How a paired heavy and light chain meets the edge of a cyanobacterial phosphatase domain

Target, a PPM-type phosphatase domain-containing protein from an unclassified cyanobacterium: MTLAFIYDLDGDRVRQTEASFAQSVDSAVILETINEMLNGNLTEGIEQALTKIQQRDADRYSFALGDLEGVIERNESDRIYIGIWEEDLH
Starting antibody, heavy chain then light chain: VH: EVQLVESGGGLVQPGGSLRLSCAASGFTFSDARIHWVRQAPGKGLEWVASIIIRRGSTSYADSVKGRFTISADTSKNTAYLQMNSLRAEDTAVYYCARPGPYGPSFLLRHAFAYWGQGTLVTVSS VL: DIQMTQSPSSLSASVGDRVTITCRASQSIVSIFFAWYQQKPGKAPKLLIYSARYLQSGVPSRFSGSRSGTDFTLTISSLQPEDFATYYCQQDSDNLIITFGQGTKVELK

Structure prediction before any mutation:
């Protein structure tokens, strides 16, 4: 049960991506999706955080990578939720 | 229309107990997070407690740990704040609040888009 | 826990003034966990800005939010009489632990 969305928040431009996975989805599938959302910049910290979240040892992990910010979290419906967005850094 | 209505405030002596209610409507209550936020007279906002209803996960501010308990009854669409061992510094208006819904953008879900009108708790000898 | 420090604690301004309020986080947080609220006397708080910079529905375009490092800024480009209120910043970056700034009271001269 894998679901991925791309949102257009400013007319015709994508400024954020979002994905949601059932708890039962293999971590390899989730990590591949996160890596694509990060343009190939998946980090060891994110891999370790996903493991803890899938094992229910943590609920949330937030990160910044260049112009992107993101969160991995277990939501209210017990799904693993990923959001990644561009942050306007000045 | 999302509505949150607090009730149960009143005058109570130090060391006493009081239970607040947050009656909810206009959304799927079991899928929600509910927060209690208080405001002492003339003071700022202070977060008190939170619950993820479906999971039963709770968290508390250090100032209320061990004295307050947040809970929910999905059959009544109501969250509760049980307040025990009350102190004068617990005197405040108590609000319940809810984050924005999940939707096309998750950016709202970490901000409190919905608030009740508040209920006053006075702890006085 | 992350501390949120607002400045100034209060200010007085005239209609039409540019007003700037700053909130400093004690450590780095990502923008999705940061919000600004307006509160008028006798009323519940109202969400103004979510994810550091996006206006909530119904909020006038004279309000804006920005961020530089750990400093978050709320700006009112041209103060109106209805903007007399107290403003609070908020973070929600850690395990259901939420922190508000101490508030900034904006008084209309």
């Amino acid at each position: 049960m894998t679901l991925a969305f791309i949102y257009d928040l400013d007319g015709d431009r994508v400024r954020q991506t979002e994905a949601s996975f059932a708890q039962s989805v293999d971590s390899a599938v989730i990590l591949e999706t996160i890596n694509e959302m990060l343009n190939g910049n998946l980090t060891e910290g994110i891999e370790q955080a996903l493991t803890k979240i899938q094992q229910r040892d943590a609920d949330r992990y937030s990160f910044a990578l260049g112009d992107l910010e993101g969160v991995i979290e277990r939501n209210e419906s017990d799904r693993i939720y990923i959001g990644i967005w561009e942050e306007d850094l000045h | 229309e999302v509505q949150l209505v607090e009730s149960g405030g009143g005058l109570v002596q130090p060391g006493g107990s009081l239970r607040l209610s947050c009656a909810a409507s206009g959304f799927t209550f079991s899928d929600a997070r509910i927060h209690w936020v208080r405001q002492a007279p003339g003071k700022g906002l202070e977060w008190v407690a939170s619950i993820i209803i479906r999971r039963g996960s709770t968290s508390y501010a250090d100032s209320v740990k061990g004295r307050f308990t947040i809970s929910a009854d999905t059959s009544k669409n109501t969250a509760y704040l049980q307040m025990n061992s009350l102190r004068a510094e617990d005197t405040a208006v108590y609000y319940c609040a809810r984050p924005g819904p999940y939707g096309p953008s998750f950016l709202l879900r970490h901000a409190f888009a919905y608030w009740g009108q508040g209920t006053l708790v006075t702890v006085s000898s | 826990d992350i501390q949120m420090t607002q400045s100034p604690s209060s200010l007085s301004a005239s209609v039409g003034d540019r007003v700037t309020i700053t909130c400093r986080a004690s450590q780095s947080i990502v923008s999705i966990f940061f919000a600004w609220y307006q509160q008028k006397p006798g009323k519940a708080p109202k969400l103004l800005i979510y994810s550091a910079r996006y206006l909530q529905s119904g909020v006038p375009s004279r309000f804006s939010g920005s961020r530089s490092g750990t400093d978050f800024t709320l700006t009112i480009s041209s103060l109106q009489p209805e903007d007399f209120a107290t403003y609070y910043c908020q973070q929600d970056s850690d395990n259901l632990i939420i922190t508000f700034g101490q508030g900034t009271k904006v008084e209309l001269k």

PPM-type phosphatases remove phosphate groups from proteins. Every structure here is a computer prediction, and so is every verdict on binding; nothing has been measured. Residues are numbered straight along each chain as shown.

The site on the target is mostly strands, with a few loops at its rim. It is rich in acids, including E18, E69, E73, E76, D78 and E87, and these sit among the arginines R56, R60 and R74. Between the charges lies a greasier patch around V14, F63, V71, Y81 and W85. In the starting model, the heavy chain sends arginines toward the acids and lays F106 over the patch near W85. The light chain covers E69, W85 and R60.

Each mutant below is compared with the parent sequence, the best design so far. A mutant replaces the parent only when its predicted binding is better; otherwise its changes are dropped.

The first mutant is heavy S105W + F106W, two neighbors in the third heavy loop. In the parent, S105 only grazes the target's Y7, while F106 lies against Q16, E18, Y81, G83 and W85. The double mutant's affinity for the target is estimated to be lower than that of the parent sequence. W105 now reaches I6 and Q16, and W106 touches E18 and Y81, with a hydrogen bond to E18. Contact between position 106 and W85 is gone, perhaps because two bulky rings crowd this spot, though the pair can't show which change matters more.

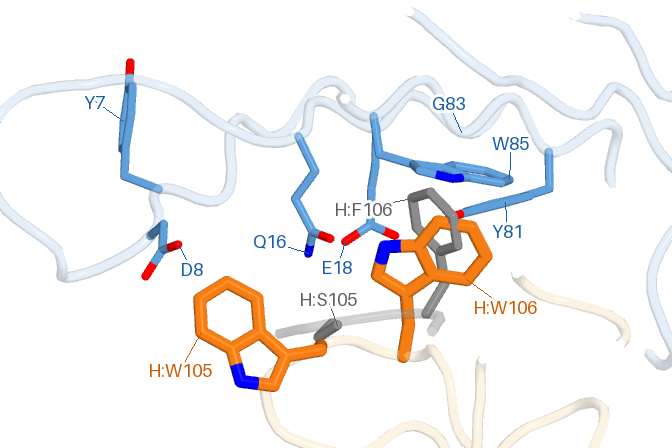
Heavy S105W + F106W near the target's Q16, E18, Y81 and W85, with old side chains in gray, new ones in orange and target residues in blue. Here and below, any dashes link polar atoms that lie close in one sampled model; only those that persist from model to model count as bonds in the text.

Heavy F106V puts a small, branched side chain where the same phenylalanine spans those five target residues. For F106V, the predicted direction of binding to the target is downward. V106 keeps only Y81 and W85. Valine is smaller than phenylalanine and has no ring, so it probably covers too little of the patch.

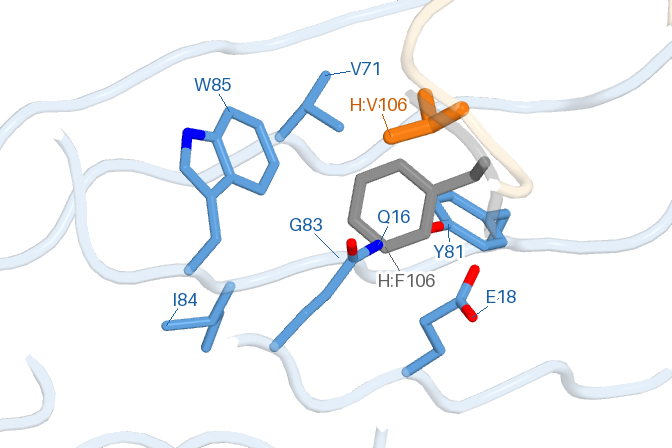
Heavy F106V beside the target's Q16, E18, Y81 and W85.

Next come heavy R33D + light S31Y. Heavy R33, in the first heavy loop, forms a salt bridge with the target's E76 and sits close to R60. Light S31, in the first light loop, hydrogen-bonds to E69 through its backbone and to E69 and E87 through its side chain. The predicted outcome of R33D + S31Y is a large loss of binding to the target. Neither new residue can be placed reliably, so there are no new contacts to read. An acid facing E76 would be expected to repel it, but the light-chain change may matter as much.

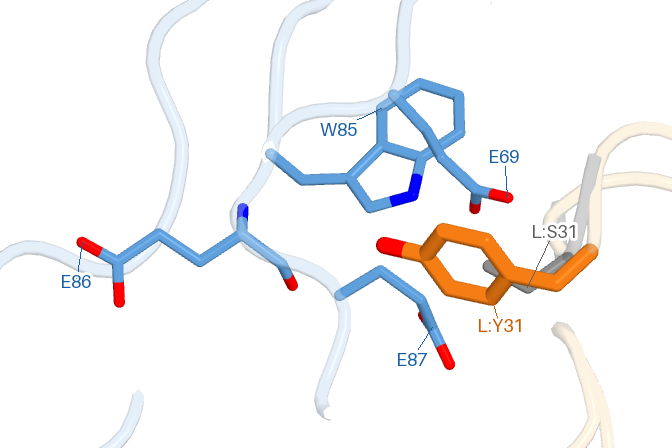
Light S31Y laid onto the earlier design's pose, near the target's E69, W85 and E87.

Light S31M changes that same serine alone. The S31M variant's affinity for the target is estimated to be far lower than that of the parent sequence. Again the model gives no dependable position for the new residue. A likely reason is that methionine's nonpolar side chain can't replace serine's hydrogen bonds to the two glutamates.

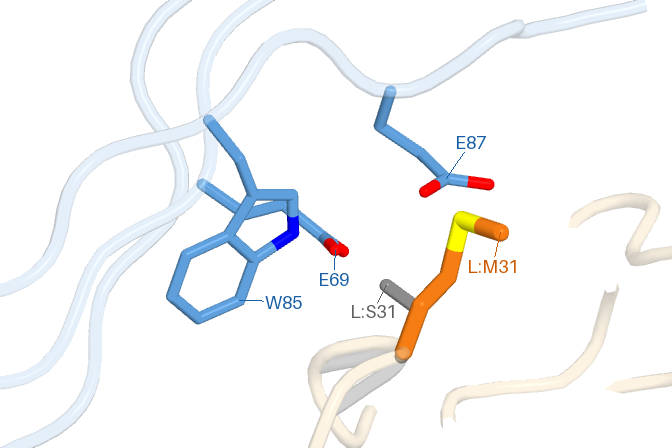
Light S31M laid onto the earlier design's pose, near the target's E69, W85 and E87.

Heavy A32S + light V30I is a gentler pair. Heavy A32 only skims E76, and light V30 nestles against S62, E69 and W85. For A32S + V30I, the predicted direction of binding is downward. Both new residues touch what the old ones touched, but the neighboring light S31 loses its side-chain hydrogen bond to E69. That may be part of the cost; the contacts don't say which change brings it about.

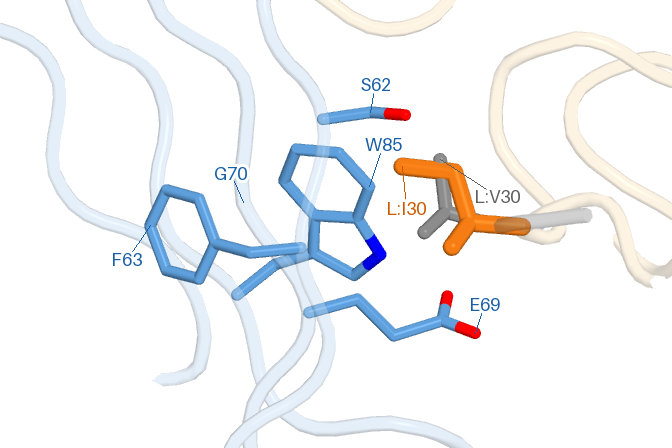
Light V30I against the target's S62, E69 and W85.

Light V30W places a much larger side chain at the same position, where valine touches S62, E69 and W85. The predicted outcome of V30W is a large loss of binding to the target. The model can't settle on a placement for the tryptophan, which may simply be too big for the space valine fills.

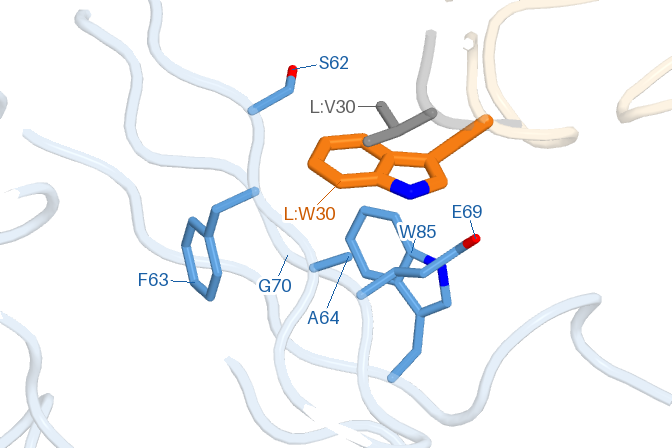
Light V30W near the target's S62, F63, E69 and W85.

Heavy H110Y sits late in the third heavy loop, where H110 hydrogen-bonds to the target's R60. The H110Y variant's affinity for the target is estimated to be far higher than that of the parent sequence. Y110 lies against both R60 and E73 and hydrogen-bonds to E73. Some contacts elsewhere shift: light V30 gains F63, while heavy F106 loses Y81. The likeliest reason is that tyrosine pairs a broad ring with a polar group, so it can serve both neighbors. H110Y joins the parent sequence.

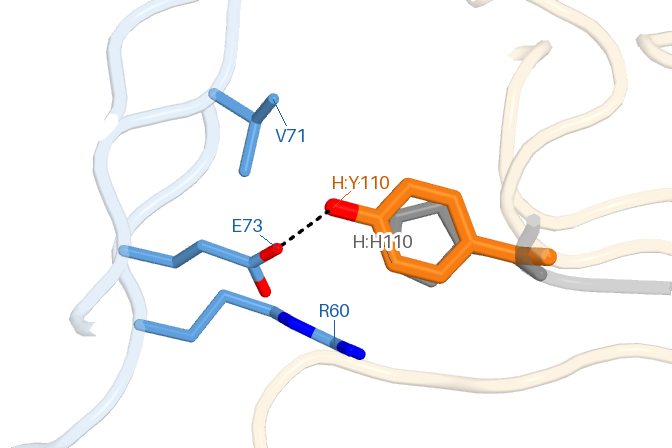
Heavy H110Y between the target's R60 and E73.

Light Y54L is in the second light loop, where Y54 rests on the target's L9 and V14. For Y54L, there is no predicted direction of change in binding, up or down. L54 turns to I6 and D8 instead. One modest greasy contact seems to stand in for another.

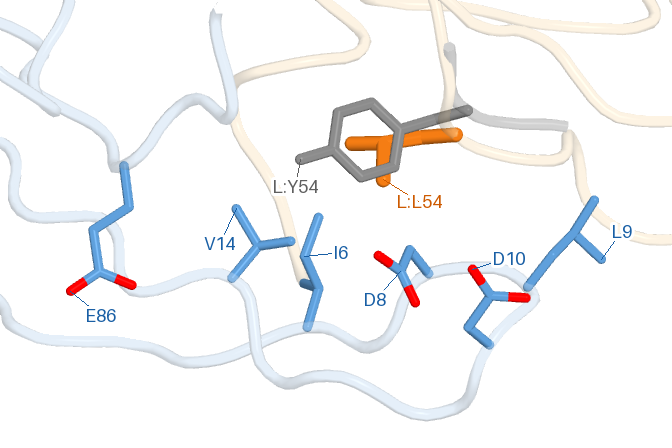
Light Y54L near the target's I6, D8, L9 and V14.

Light Y54F + S93G returns to that tyrosine and adds S93, which lightly brushes R60. The predicted outcome of Y54F + S93G is no real change in binding to the target. F54 reaches I6, Y7, D8 and V14, and G93 still brushes R60. Phenylalanine keeps tyrosine's ring, which may be why little is lost, although two changes together could also offset each other.

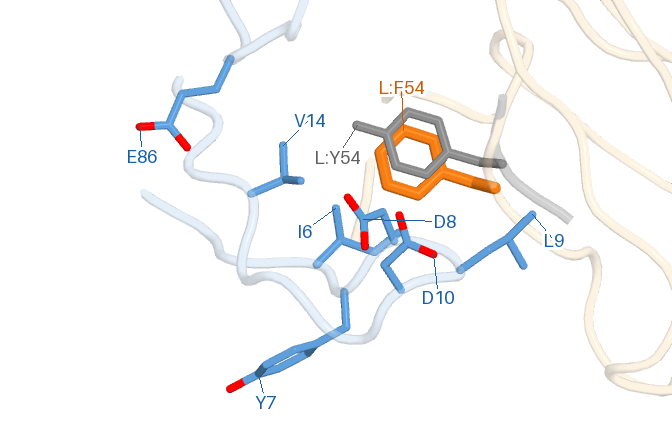
Light Y54F near the target's I6, Y7, D8 and V14.

Light S31N revisits the serine, which now hydrogen-bonds through its side chain to E69, W85 and E87 as well as through its backbone to E69. The S31N variant's affinity for the target is estimated to be far lower than that of the parent sequence. N31 keeps only the backbone bond to E69. Asparagine is polar too, but it is larger than serine, and its side chain apparently doesn't recover the lost bonds.

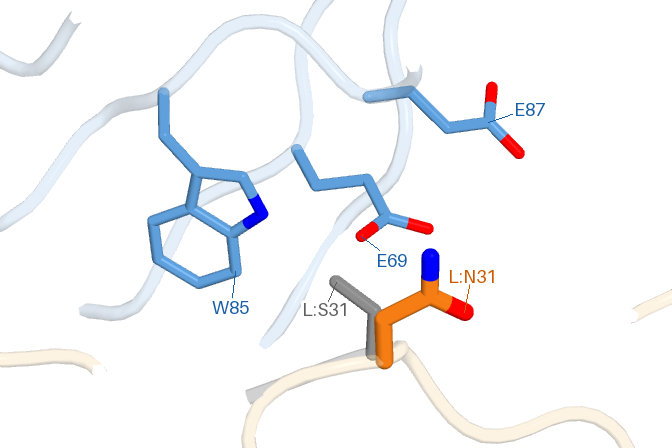
Light S31N near the target's E69, W85 and E87.

Light I32T alters the next residue along, where I32 sits against W85. For I32T, the predicted direction of binding is steeply downward. T32 still touches W85 and even gains hydrogen bonds to E69, while heavy R33 loses its salt bridge with E73. Threonine is smaller and more polar than isoleucine, so a weaker greasy contact with W85 may outweigh the new bonds.

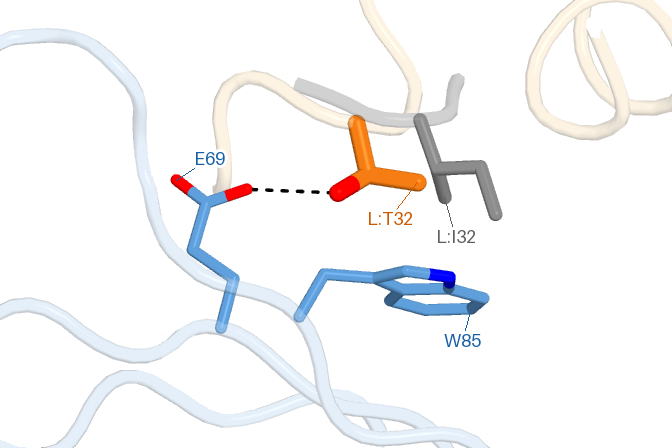
Light I32T beside the target's E69 and W85.

Heavy S30D + light F33L joins two distant positions. Heavy S30 has no steady contact with the target, while light F33 lies against R60, S62 and V71. The predicted outcome of S30D + F33L is a gain in binding to the target. D30 still makes no steady contact, and L33 keeps only R60. Elsewhere, heavy R55 trades its salt bridge with D59 for one with D78, and light D94 reaches Y61. The local contacts don't explain the gain, and neither change can be credited alone. Both join the parent sequence.

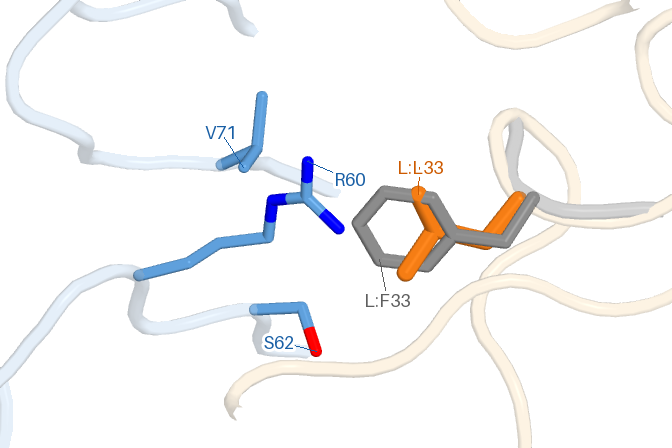
Light F33L near the target's R60, S62 and V71.

Heavy Y110R + light N95S tests the tyrosine that touches R60 and E73, along with N95, which just grazes D59. The double mutant's affinity for the target is estimated to be far lower than that of the parent sequence. R110 forms salt bridges with E73 and E76, but heavy R109 loses its own with E76, and S95 makes no steady contact. The new arginine also sits close to R60, where like charges repel, which may explain part of the loss.

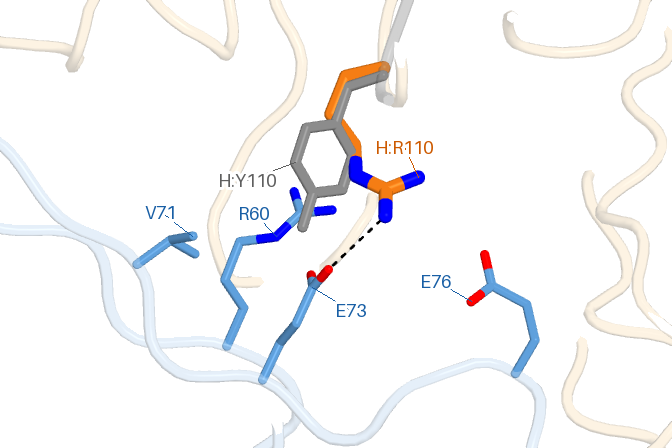
Heavy Y110R among the target's R60, E73 and E76.

Light D94Y falls in the third light loop. D94 pairs with R60 backbone to backbone, touches R60, Y61 and S62, and uses its side chain to hydrogen-bond to S62. For D94Y, the predicted direction of binding is steeply downward. Y94 only glances off D59 and R60. Losing a compact, negatively charged side chain beside R60 is a plausible cause.

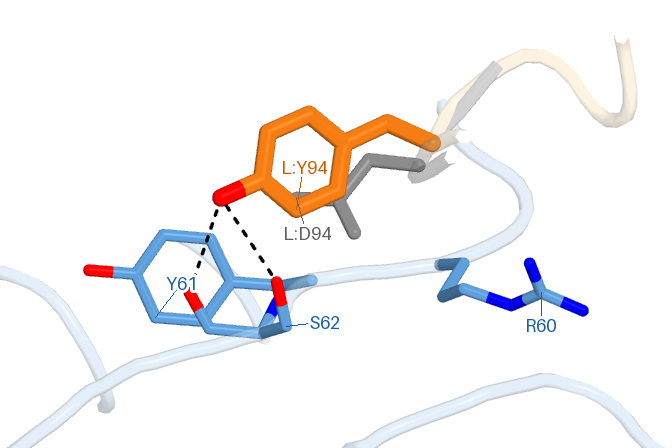
Light D94Y near the target's R60, Y61 and S62.

Light D94F replaces the same aspartate, with the same contacts at stake. The predicted outcome of D94F is a large loss of binding to the target. F94 rests on R60 but keeps none of the hydrogen bonds, and heavy R55 swings from D78 back to D59. Phenylalanine has neither the charge nor the polarity to replace aspartate here.

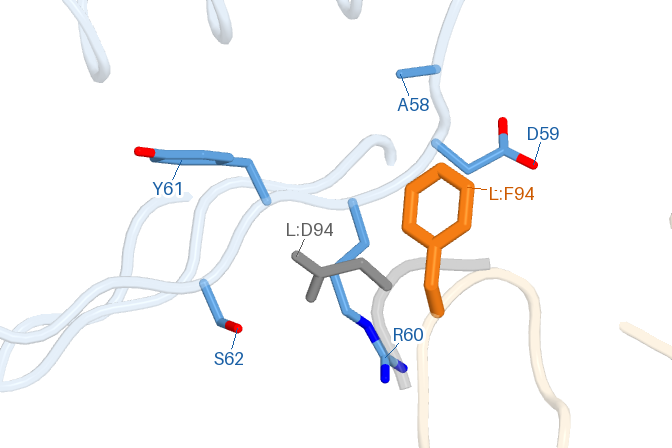
Light D94F near the target's D59, R60, Y61 and S62.

The overall best design therefore carries heavy S30D, heavy H110Y and light F33L, and its predicted binding is far better than the starting antibody's.

Best design, heavy chain then light chain: VH: EVQLVESGGGLVQPGGSLRLSCAASGFTFDDARIHWVRQAPGKGLEWVASIIIRRGSTSYADSVKGRFTISADTSKNTAYLQMNSLRAEDTAVYYCARPGPYGPSFLLRYAFAYWGQGTLVTVSS VL: DIQMTQSPSSLSASVGDRVTITCRASQSIVSILFAWYQQKPGKAPKLLIYSARYLQSGVPSRFSGSRSGTDFTLTISSLQPEDFATYYCQQDSDNLIITFGQGTKVELK

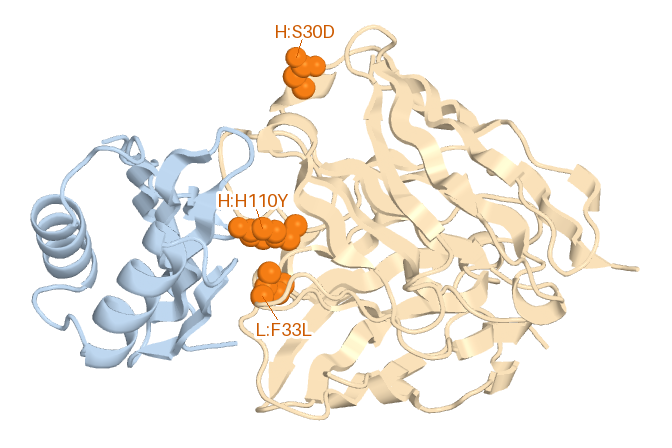
The whole modelled complex, with the target in pale blue, the binder in pale orange and the side chains that differ from the start as orange spheres.

What does this target want from a binder? Around E69 and W85, the predictions favor a small, polar serine at light 31, since tyrosine (tested alongside R33D), methionine and asparagine all fare far worse. Beside it, they favor valine at light 30 over tryptophan, and probably over isoleucine, which was tested only with a second change. At light 32 they favor greasy isoleucine over threonine.

Around R60, they favor aspartate at light 94 over either aromatic replacement. At heavy 110, tyrosine is favored over histidine, and arginine looks like a poor choice, though it came with N95S. On the patch near W85, phenylalanine at heavy 106 is favored over valine, and perhaps over tryptophan, which arrived with a second tryptophan next door.

Light 54 looks forgiving, with leucine, and phenylalanine in a pair, about as good as tyrosine. The benefit of heavy S30D and light F33L belongs to the pair until each is tried alone. The model also matches heavy R33, R55 and R109 to the target's acids, and light D92 to R60. Keeping those opposite charges together is sensible, but no mutant here tests any of them by itself.